# A nanobody against the Lj965 prophage protein

A lone methionine lies among hydrophobic and polar neighbours on the strands of this binding site, which is bordered by loops. The target was the Lj965 prophage protein from Leuconostoc, possibly a single domain of it.

Target sequence: MSNQQLFTQLKQLAKLVEGNSVTVPAFSKESRTLLKDKATRNSKFDLIINKKGHRNKDIFSLVIMSSNYPDKIMMRLDYSGSSHKGVETPHVHIFDEQHDFGSKAISLQNLSSIMINQYMDALTWFLKENSVDMSGVQIQETIV

Starting nanobody: EVQLVESGGGLVQAGGSLRLSCVASGIDFDDYGMAWYRQPPGNERDWVATIIFSVTDYADSVKGRFTVSRDNAKNTLYLQMNSLEPEDTATYYCWDYWHKIWGQGTLVTVSS

Folding the sequences together gives this model.
């Protein structure tokens, strides 16, 4: 199986949220949510929501990883932060062969059919794009 | 520009320990993903360990013996290698998933 075929398979697997909760972390923190393949429970994925950043800037980044993918990282969404390759945030890096394993940045607005007005819109897009089943799942924002 | 420089390699007897370091420069401190690979003499480069944010993963051959970690304040990736075996003899490289760059490597030789 080629890396492109494997990426497509892993991206399209329906994924369940371990513990039925996704935690958006406090400022300057990160969170990790375990996802499992809905059908077999044999494939594990990690969703990372990151708010750790450099001074004076709010950082909000999303990463999905798979232990079954050689590059480990499948997709990264930067909601805020620096431009990459002339593409302003919010933008997405896709770690398949077609996108040179994350080297290209793509404007989120070019990928999303919904209007992205806040980070929760970007999180919603990211989860749907990676086939995460949100039935019965709470998104919990950390109060600080 | 981004550069990775490994250090800490050397000659050690079987059962011994070493700690490798990889100092990164030009990398944004947003917790980019990094890994350790190794190339045994006359062989291909093999994956050893990965750290992306707080998530770590290890090759089966090193689980329980090796620990990957990093110090973001020092911009440094570490590999703690315990219970070394002759089969661990290799040149060890750090890898940056984001910038797609390798370090120059550090040689570890484990004698019987």
């Amino acid at each position: 199986m080629s890396n492109q075929q494997l990426f497509t398979q892993l991206k399209q697997l329906a994924k369940l949220v371990e513990g039925n909760s996704v935690t958006v972390p406090a400022f300057s923190k990160e969170s990790r949510t375990l996802l499992k393949d809905k059908a077999t429970r044999n494939s594990k994925f990690d969703l990372i929501i990151n708010k750790k950043g450099h001074r004076n800037k709010d950082i909000f980044s999303l990463v999905i990883m798979s232990s079954n993918y050689p590059d480990k990282i499948m997709m990264r969404l930067d909601y805020s932060g620096s431009s990459h390759k002339g593409v302003e945030t919010p933008h997405v890096h896709i770690f398949d062969e077609q996108h040179d394993f994350g080297s290209k940045a793509i404007s989120l607005q070019n990928l999303s059919s919904i209007m992205i007005n806040q980070y929760m819109d970007a999180l919603t897009w990211f989860l749907k794009e990676n086939s995460v089943d949100m039935s019965g799942v709470q998104i919990q924002e950390t109060i600080v | 520009e981004v550069q990775l420089v490994e250090s800490g390699g050397g000659l050690v007897q079987a059962g011994g320990s070493l700690r490798l370091s990889c100092v990164a420069s030009g990398i944004d401190f947003d917790d980019y993903g990094m890994a350790w690979y190794r190339q045994p003499p006359g062989n291909e480069r093999d994956w050893v360990a990965t750290i992306i944010f707080s998530v770590t993963d290890y090759a089966d051959s090193v689980k329980g013996r090796f620990t990957v970690s990093r110090d973001n304040a020092k911009n440094t990736l570490y590999l703690q290698m315990n219970s070394l075996e002759p089969e661990d003899t290799a040149t060890y490289y750090c890898w940056d998933y984001w910038h797609k760059i390798w370090g120059q490597g550090t040689l570890v030789t484990v004698s019987s």

All structures and outcomes were computed, and none was confirmed by experiment. Numbering is sequential along each chain and follows no antibody scheme. Each variant was made from, and compared with, the best so far, called the working design.

## 1. Phe29Leu/Asp30Asn/Phe53Val

This variant was predicted to bind less strongly than the starting design, which was kept. The CDR1 positions 29 and 30 had little target contact. In CDR2, Phe53 had rested on the target's Ile48, Asn50 and Val63, whereas valine reached only Glu30 and Asn50. Lost hydrophobic packing was a plausible cause, though no mutation was isolated.

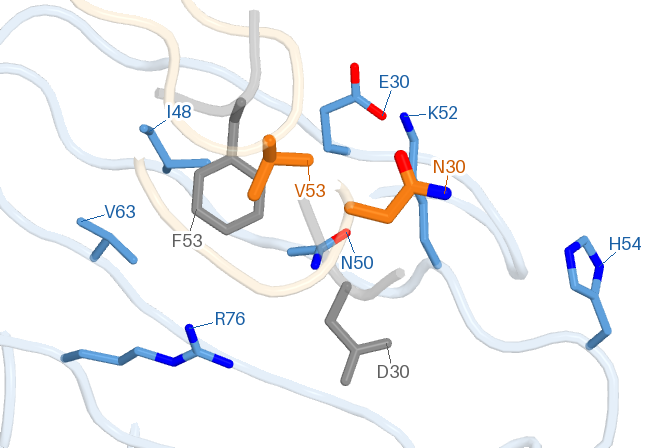
Phe53Val and Asp30Asn near the target's Glu30, Ile48, Asn50 and Val63, with old side chains gray, new ones orange and target residues blue. Here and below, any dashes link polar atoms that lie close in one sampled model; the text counts only contacts that most of the models share.

## 2. Thr50Ile/Ile52Val/Phe53Tyr

Predicted binding by this variant surpassed that of the working design. In CDR2, Thr50 had grazed the target's Lys72, while isoleucine packed against both Lys72 and Ile73. Val52 kept its predecessor's contacts with the target's Met65 and Ile73 and added Ile48 and Val63. Tyr53 stayed on Ile48 and Asn50. Together they probably fitted the hydrophobic patch better, and all three were carried forward.

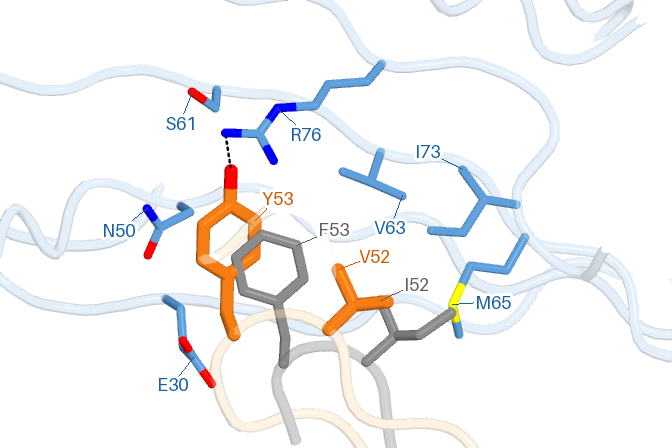
Phe53Tyr and Ile52Val beside the target's Asn50, Val63, Met65 and Ile73.

## 3. Asp28Arg/Tyr53Lys/Tyr97Arg

Here the modelled interaction was greatly weakened, and the variant was discarded. Asp28 in CDR1 had paired with the target's Arg55, Tyr53 had covered Ile48 and Asn50, and Tyr97 in CDR3 had lain against Asp71 and Ile73. No reliable pose emerged, but positive charges plausibly suited neither the arginine nor the hydrophobic surfaces.

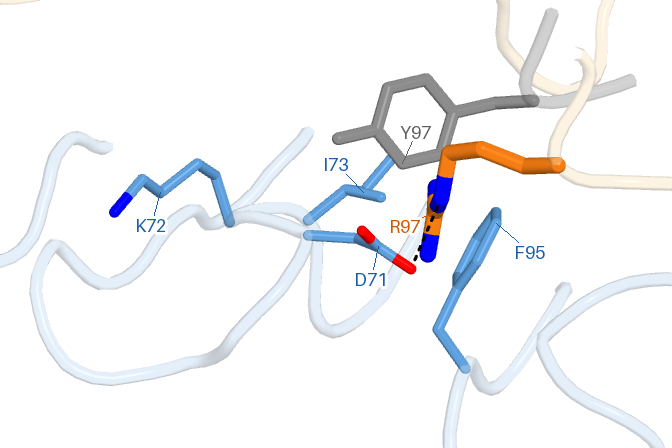
Tyr97Arg with the target's Asp71, Lys72, Ile73 and Phe95.

## 4. Phe29Leu/Tyr32Asn/Lys100Arg

This variant was expected to bind more strongly, and it became the working design. In CDR3, Arg100 kept lysine's packing and hydrogen bond with the target's Phe101 and added a salt bridge to Asp71. In CDR1, Phe29 had brushed the target's His54 and Tyr32 had leaned on Arg76, but neither replacement made steady contact. Elsewhere, the binder's Asp57 gained a salt bridge to the target's Lys44. Credit could not be given to any one mutation.

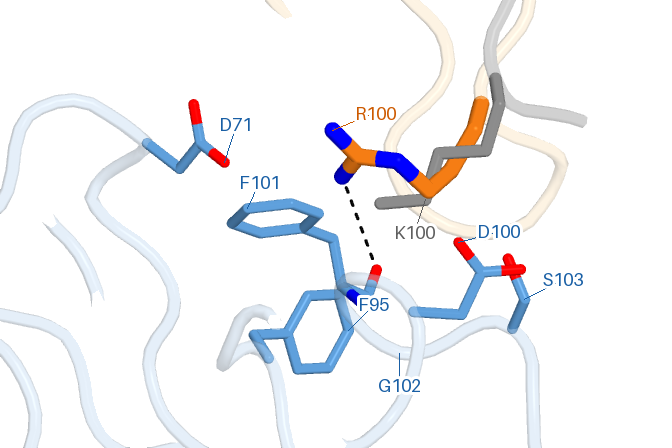
Lys100Arg near the target's Asp71, Phe95 and Phe101.

## 5. Arg100Lys

Computed binding by this reversion resembled that of the working design, which kept its arginine. Lysine touched the target's Ser103 instead of Asp71 and Phe101, and the binder's Asp57 lost its bridge to Lys44. Those contacts therefore seemed dispensable, suggesting that the previous gain owed more to the CDR1 mutations.

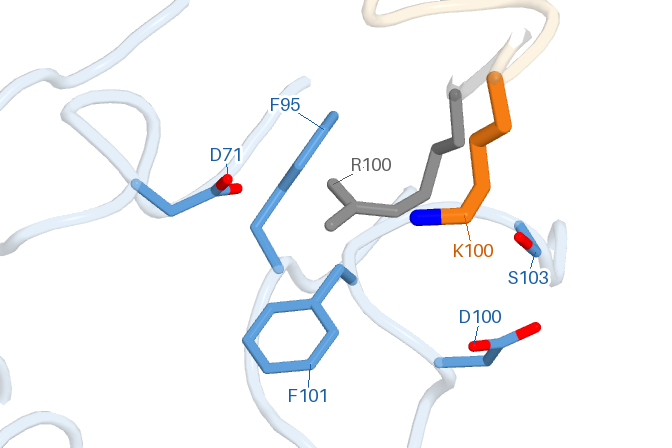
Arg100Lys with the target's Asp71, Phe101 and Ser103.

## 6. Ile50Thr/Ser54Glu/Tyr97Ala

In this variant the predicted interaction was much weaker, so nothing was retained. Thr50 and Ala97 largely gave up packing on the target's Ile73, and alanine lost tyrosine's hydrogen bond to the Asp71 backbone. In CDR2, Ser54 had hydrogen-bonded to the target's Glu30. Glutamate reached Lys52 for a salt bridge but brought like charge close to Glu30. Both repulsion and lost packing may have contributed.

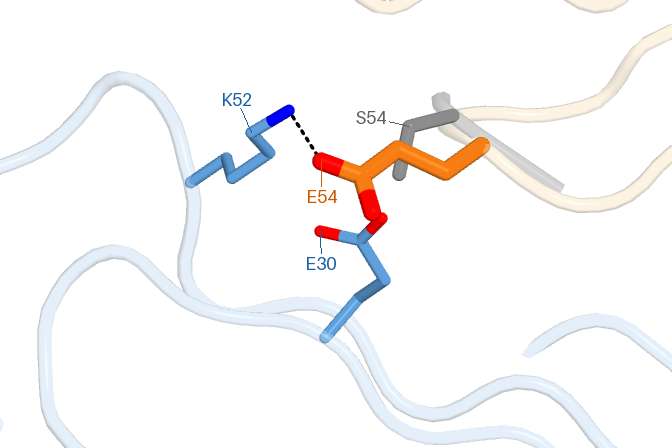
Ser54Glu beside the target's Glu30 and Lys52.

## 7. Tyr97Phe

The variant was predicted to bind far less strongly, and Tyr97 stayed. Phenylalanine still packed against the target's Asp71 and Ile73, but the hydrogen bond to the Asp71 backbone disappeared. The neighbouring Trp98 also left the target's Ile73 for His84 and His93. Only a hydroxyl had been removed, which suggested that this group helped position CDR3 against the target loop.

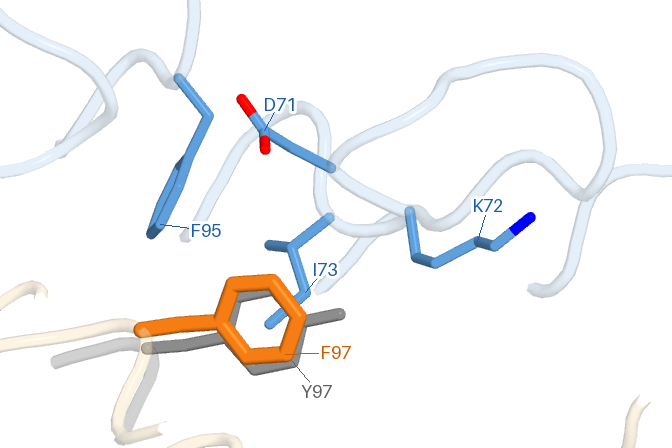
Tyr97Phe among the target's Asp71, Lys72, Ile73 and Phe95.

## 8. Ser54Ala

Modelled binding by this variant was comparable to that of the working design, which remained unchanged. Alanine simply rested against the target's Glu30, where serine had made hydrogen bonds. Those bonds apparently added little, perhaps because water could satisfy the same groups.

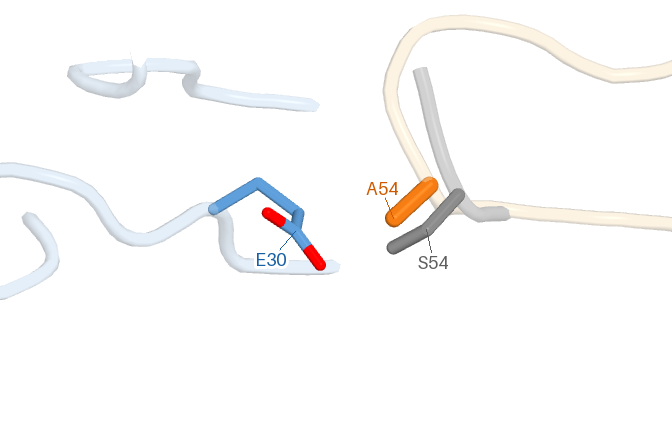
Ser54Ala next to the target's Glu30.

## 9. Tyr53Asn/Ser54Arg/Asp57Ser

With these CDR2 mutations the predicted interaction was sharply weakened, and they were dropped. The pose shifted. Asn53 abandoned the target's Ile48, Asn50 and Val63 for a hydrogen bond to Asp78, and Arg54 moved from Glu30 to His54. Ser57 touched the target's Met65 but lost aspartate's salt bridges to Arg32 and Lys44. The new contacts seemingly could not replace the aromatic packing and charge pairing.

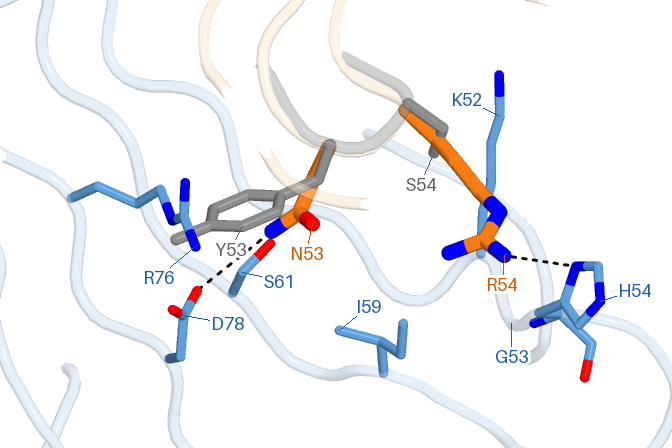
Tyr53Asn and Ser54Arg near the target's His54, Arg76 and Asp78, with the old binder laid onto the new pose.

## 10. Asp30Asn/Tyr53Asp/Arg100Glu

This variant was computed to bind much less strongly and was set aside. The model could not place it with confidence, so any explanation was tentative. The binder's Asp30 had only skimmed the target's Lys52. However, Asp53 put charge where a ring had covered the target's Ile48 and Val63, and Glu100 risked repelling Asp71, arginine's former partner.

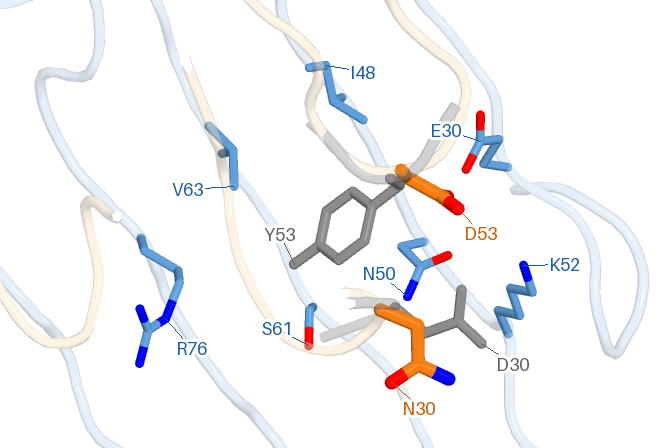
Tyr53Asp and Asp30Asn near the target's Ile48, Asn50, Lys52 and Val63, with the variant laid onto the earlier pose.

## 11. Val52Leu/Tyr53Phe/Val55Thr

Predicted binding by this variant trailed far behind the working design, which stood. Leu52 kept the target's Val63 but lost Ile48. Phe53 retained tyrosine's packing partners and added Arg76, while Thr55 kept valine's contacts with Arg32 and Ile48 and gained a hydrogen bond to Glu30. The contacts poorly explained so large a loss, though these conservative CDR2 changes may have disturbed a close fit.

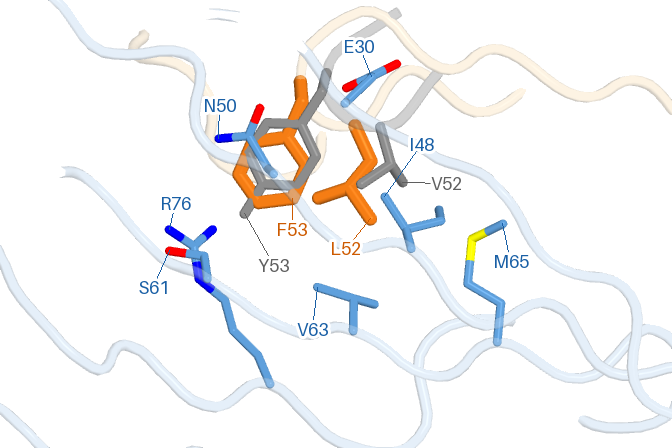
Tyr53Phe and Val52Leu beside the target's Ile48, Asn50, Val63 and Arg76.

## 12. Tyr53Phe

With this mutation alone, the modelled interaction was weakened, and Tyr53 was kept. Phenylalanine still covered the target's Ile48, Asn50 and Val63 and also touched Arg76. Tyrosine's hydroxyl had shown no hydrogen bond, so the contacts left its advantage unexplained, but it may have suited the polar rim of the patch. The drop was smaller than in design 11, implicating Leu52 or Thr55 there too.

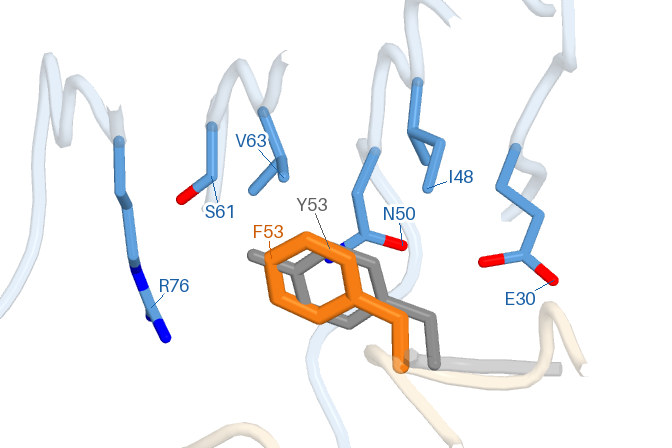
Tyr53Phe with the target's Ile48, Asn50, Val63 and Arg76.

## 13. Ser54Gly

The variant was predicted to bind more strongly, and it became the working design. Glycine gave up serine's hydrogen bonds and made only faint contact with the target's Glu30. Since alanine had brought no gain, the benefit may have come from glycine's backbone freedom or lack of bulk, letting CDR2 settle more comfortably.

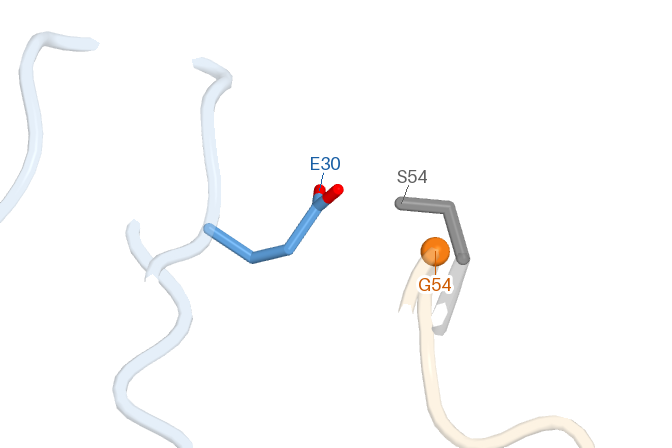
Ser54Gly next to the target's Glu30.

## 14. Asp30Asn

Expected binding by this variant resembled that of the working design, so aspartate stayed. The binder's Asp30 had by then formed a salt bridge with the target's Lys52, whereas asparagine made no lasting contact. This charge pair evidently mattered little, and the same mutation probably had not driven the losses in designs 1 and 10.

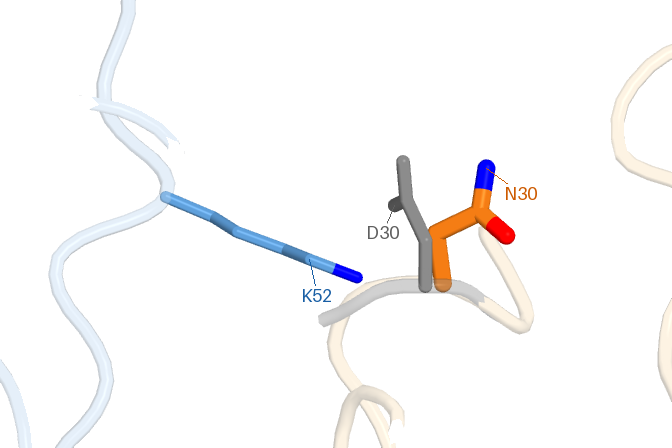
Asp30Asn near the target's Lys52.

## 15. Asp30Asn/Tyr53Leu/Asp57Glu

In this variant the predicted interaction was greatly weakened, and the mutations were rejected. The pose shifted, and Asn30 lost the bridge to the target's Lys52. Leu53 kept the target's Asn50 and Val63 but not Ile48, while Glu57 kept the bridge to Arg32 but not Lys44. Because Asp30Asn alone had been neutral, the missing ring or the longer acid was the likelier cause.

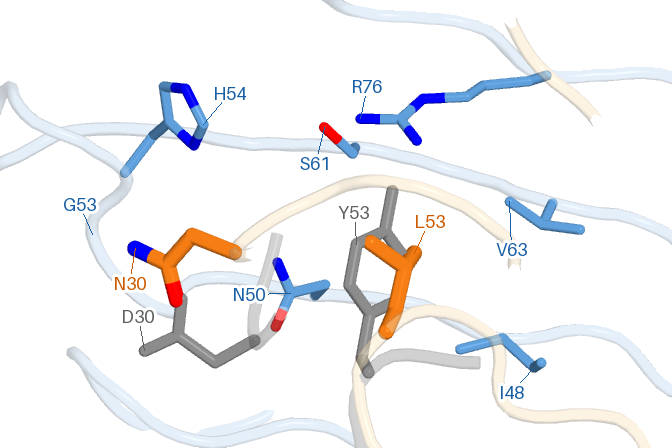
Tyr53Leu and Asp30Asn near the target's Ile48, Asn50, His54 and Val63.

## What the target wants from a binder

The best overall was design 13, carrying Phe29Leu/Tyr32Asn/Thr50Ile/Ile52Val/Phe53Tyr/Ser54Gly/Lys100Arg. It had a confidently modelled interface and was predicted to bind far more strongly than the start.

Final nanobody: EVQLVESGGGLVQAGGSLRLSCVASGIDLDDNGMAWYRQPPGNERDWVAIIVYGVTDYADSVKGRFTVSRDNAKNTLYLQMNSLEPEDTATYYCWDYWHRIWGQGTLVTVSS

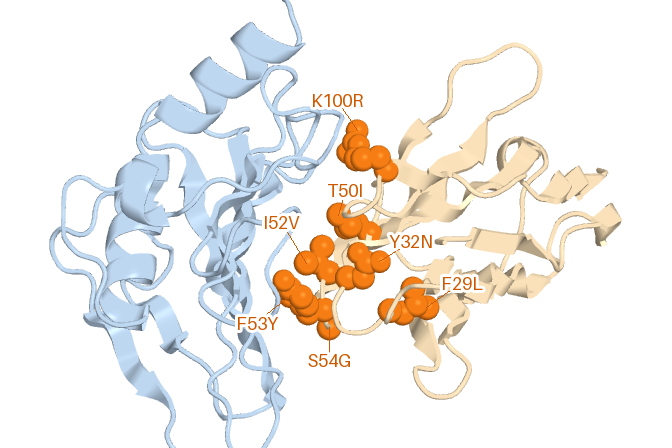
The final complex, with the target pale blue, the binder pale orange and side chains that differ from the start as orange spheres.

The predictions favoured a hydrophobic CDR2, with Ile50, Val52 and Val55 spread over the target's Ile48, Val63, Met65 and Ile73, although none was tested alone. Beside them, they preferred tyrosine at binder position 53 and glycine at 54. The binder's Asp57, also never changed alone, paired with the target's Arg32 and Lys44.

In CDR3, the predictions strongly favoured Tyr97 against the target's Asp71 and Ile73, even though its hydrogen bond was not evident in the final model. The binder's Trp98 packed alongside on Ile73, Arg76 and Phe95. Position 100 accepted arginine or lysine. In CDR1, position 30 accepted aspartate or asparagine, and Leu29 and Asn32 were favoured together despite making no steady contact.

The predictions argued against removing either tyrosine hydroxyl, and against combinations that put small, aliphatic or charged residues at binder position 53 or charged ones at 54.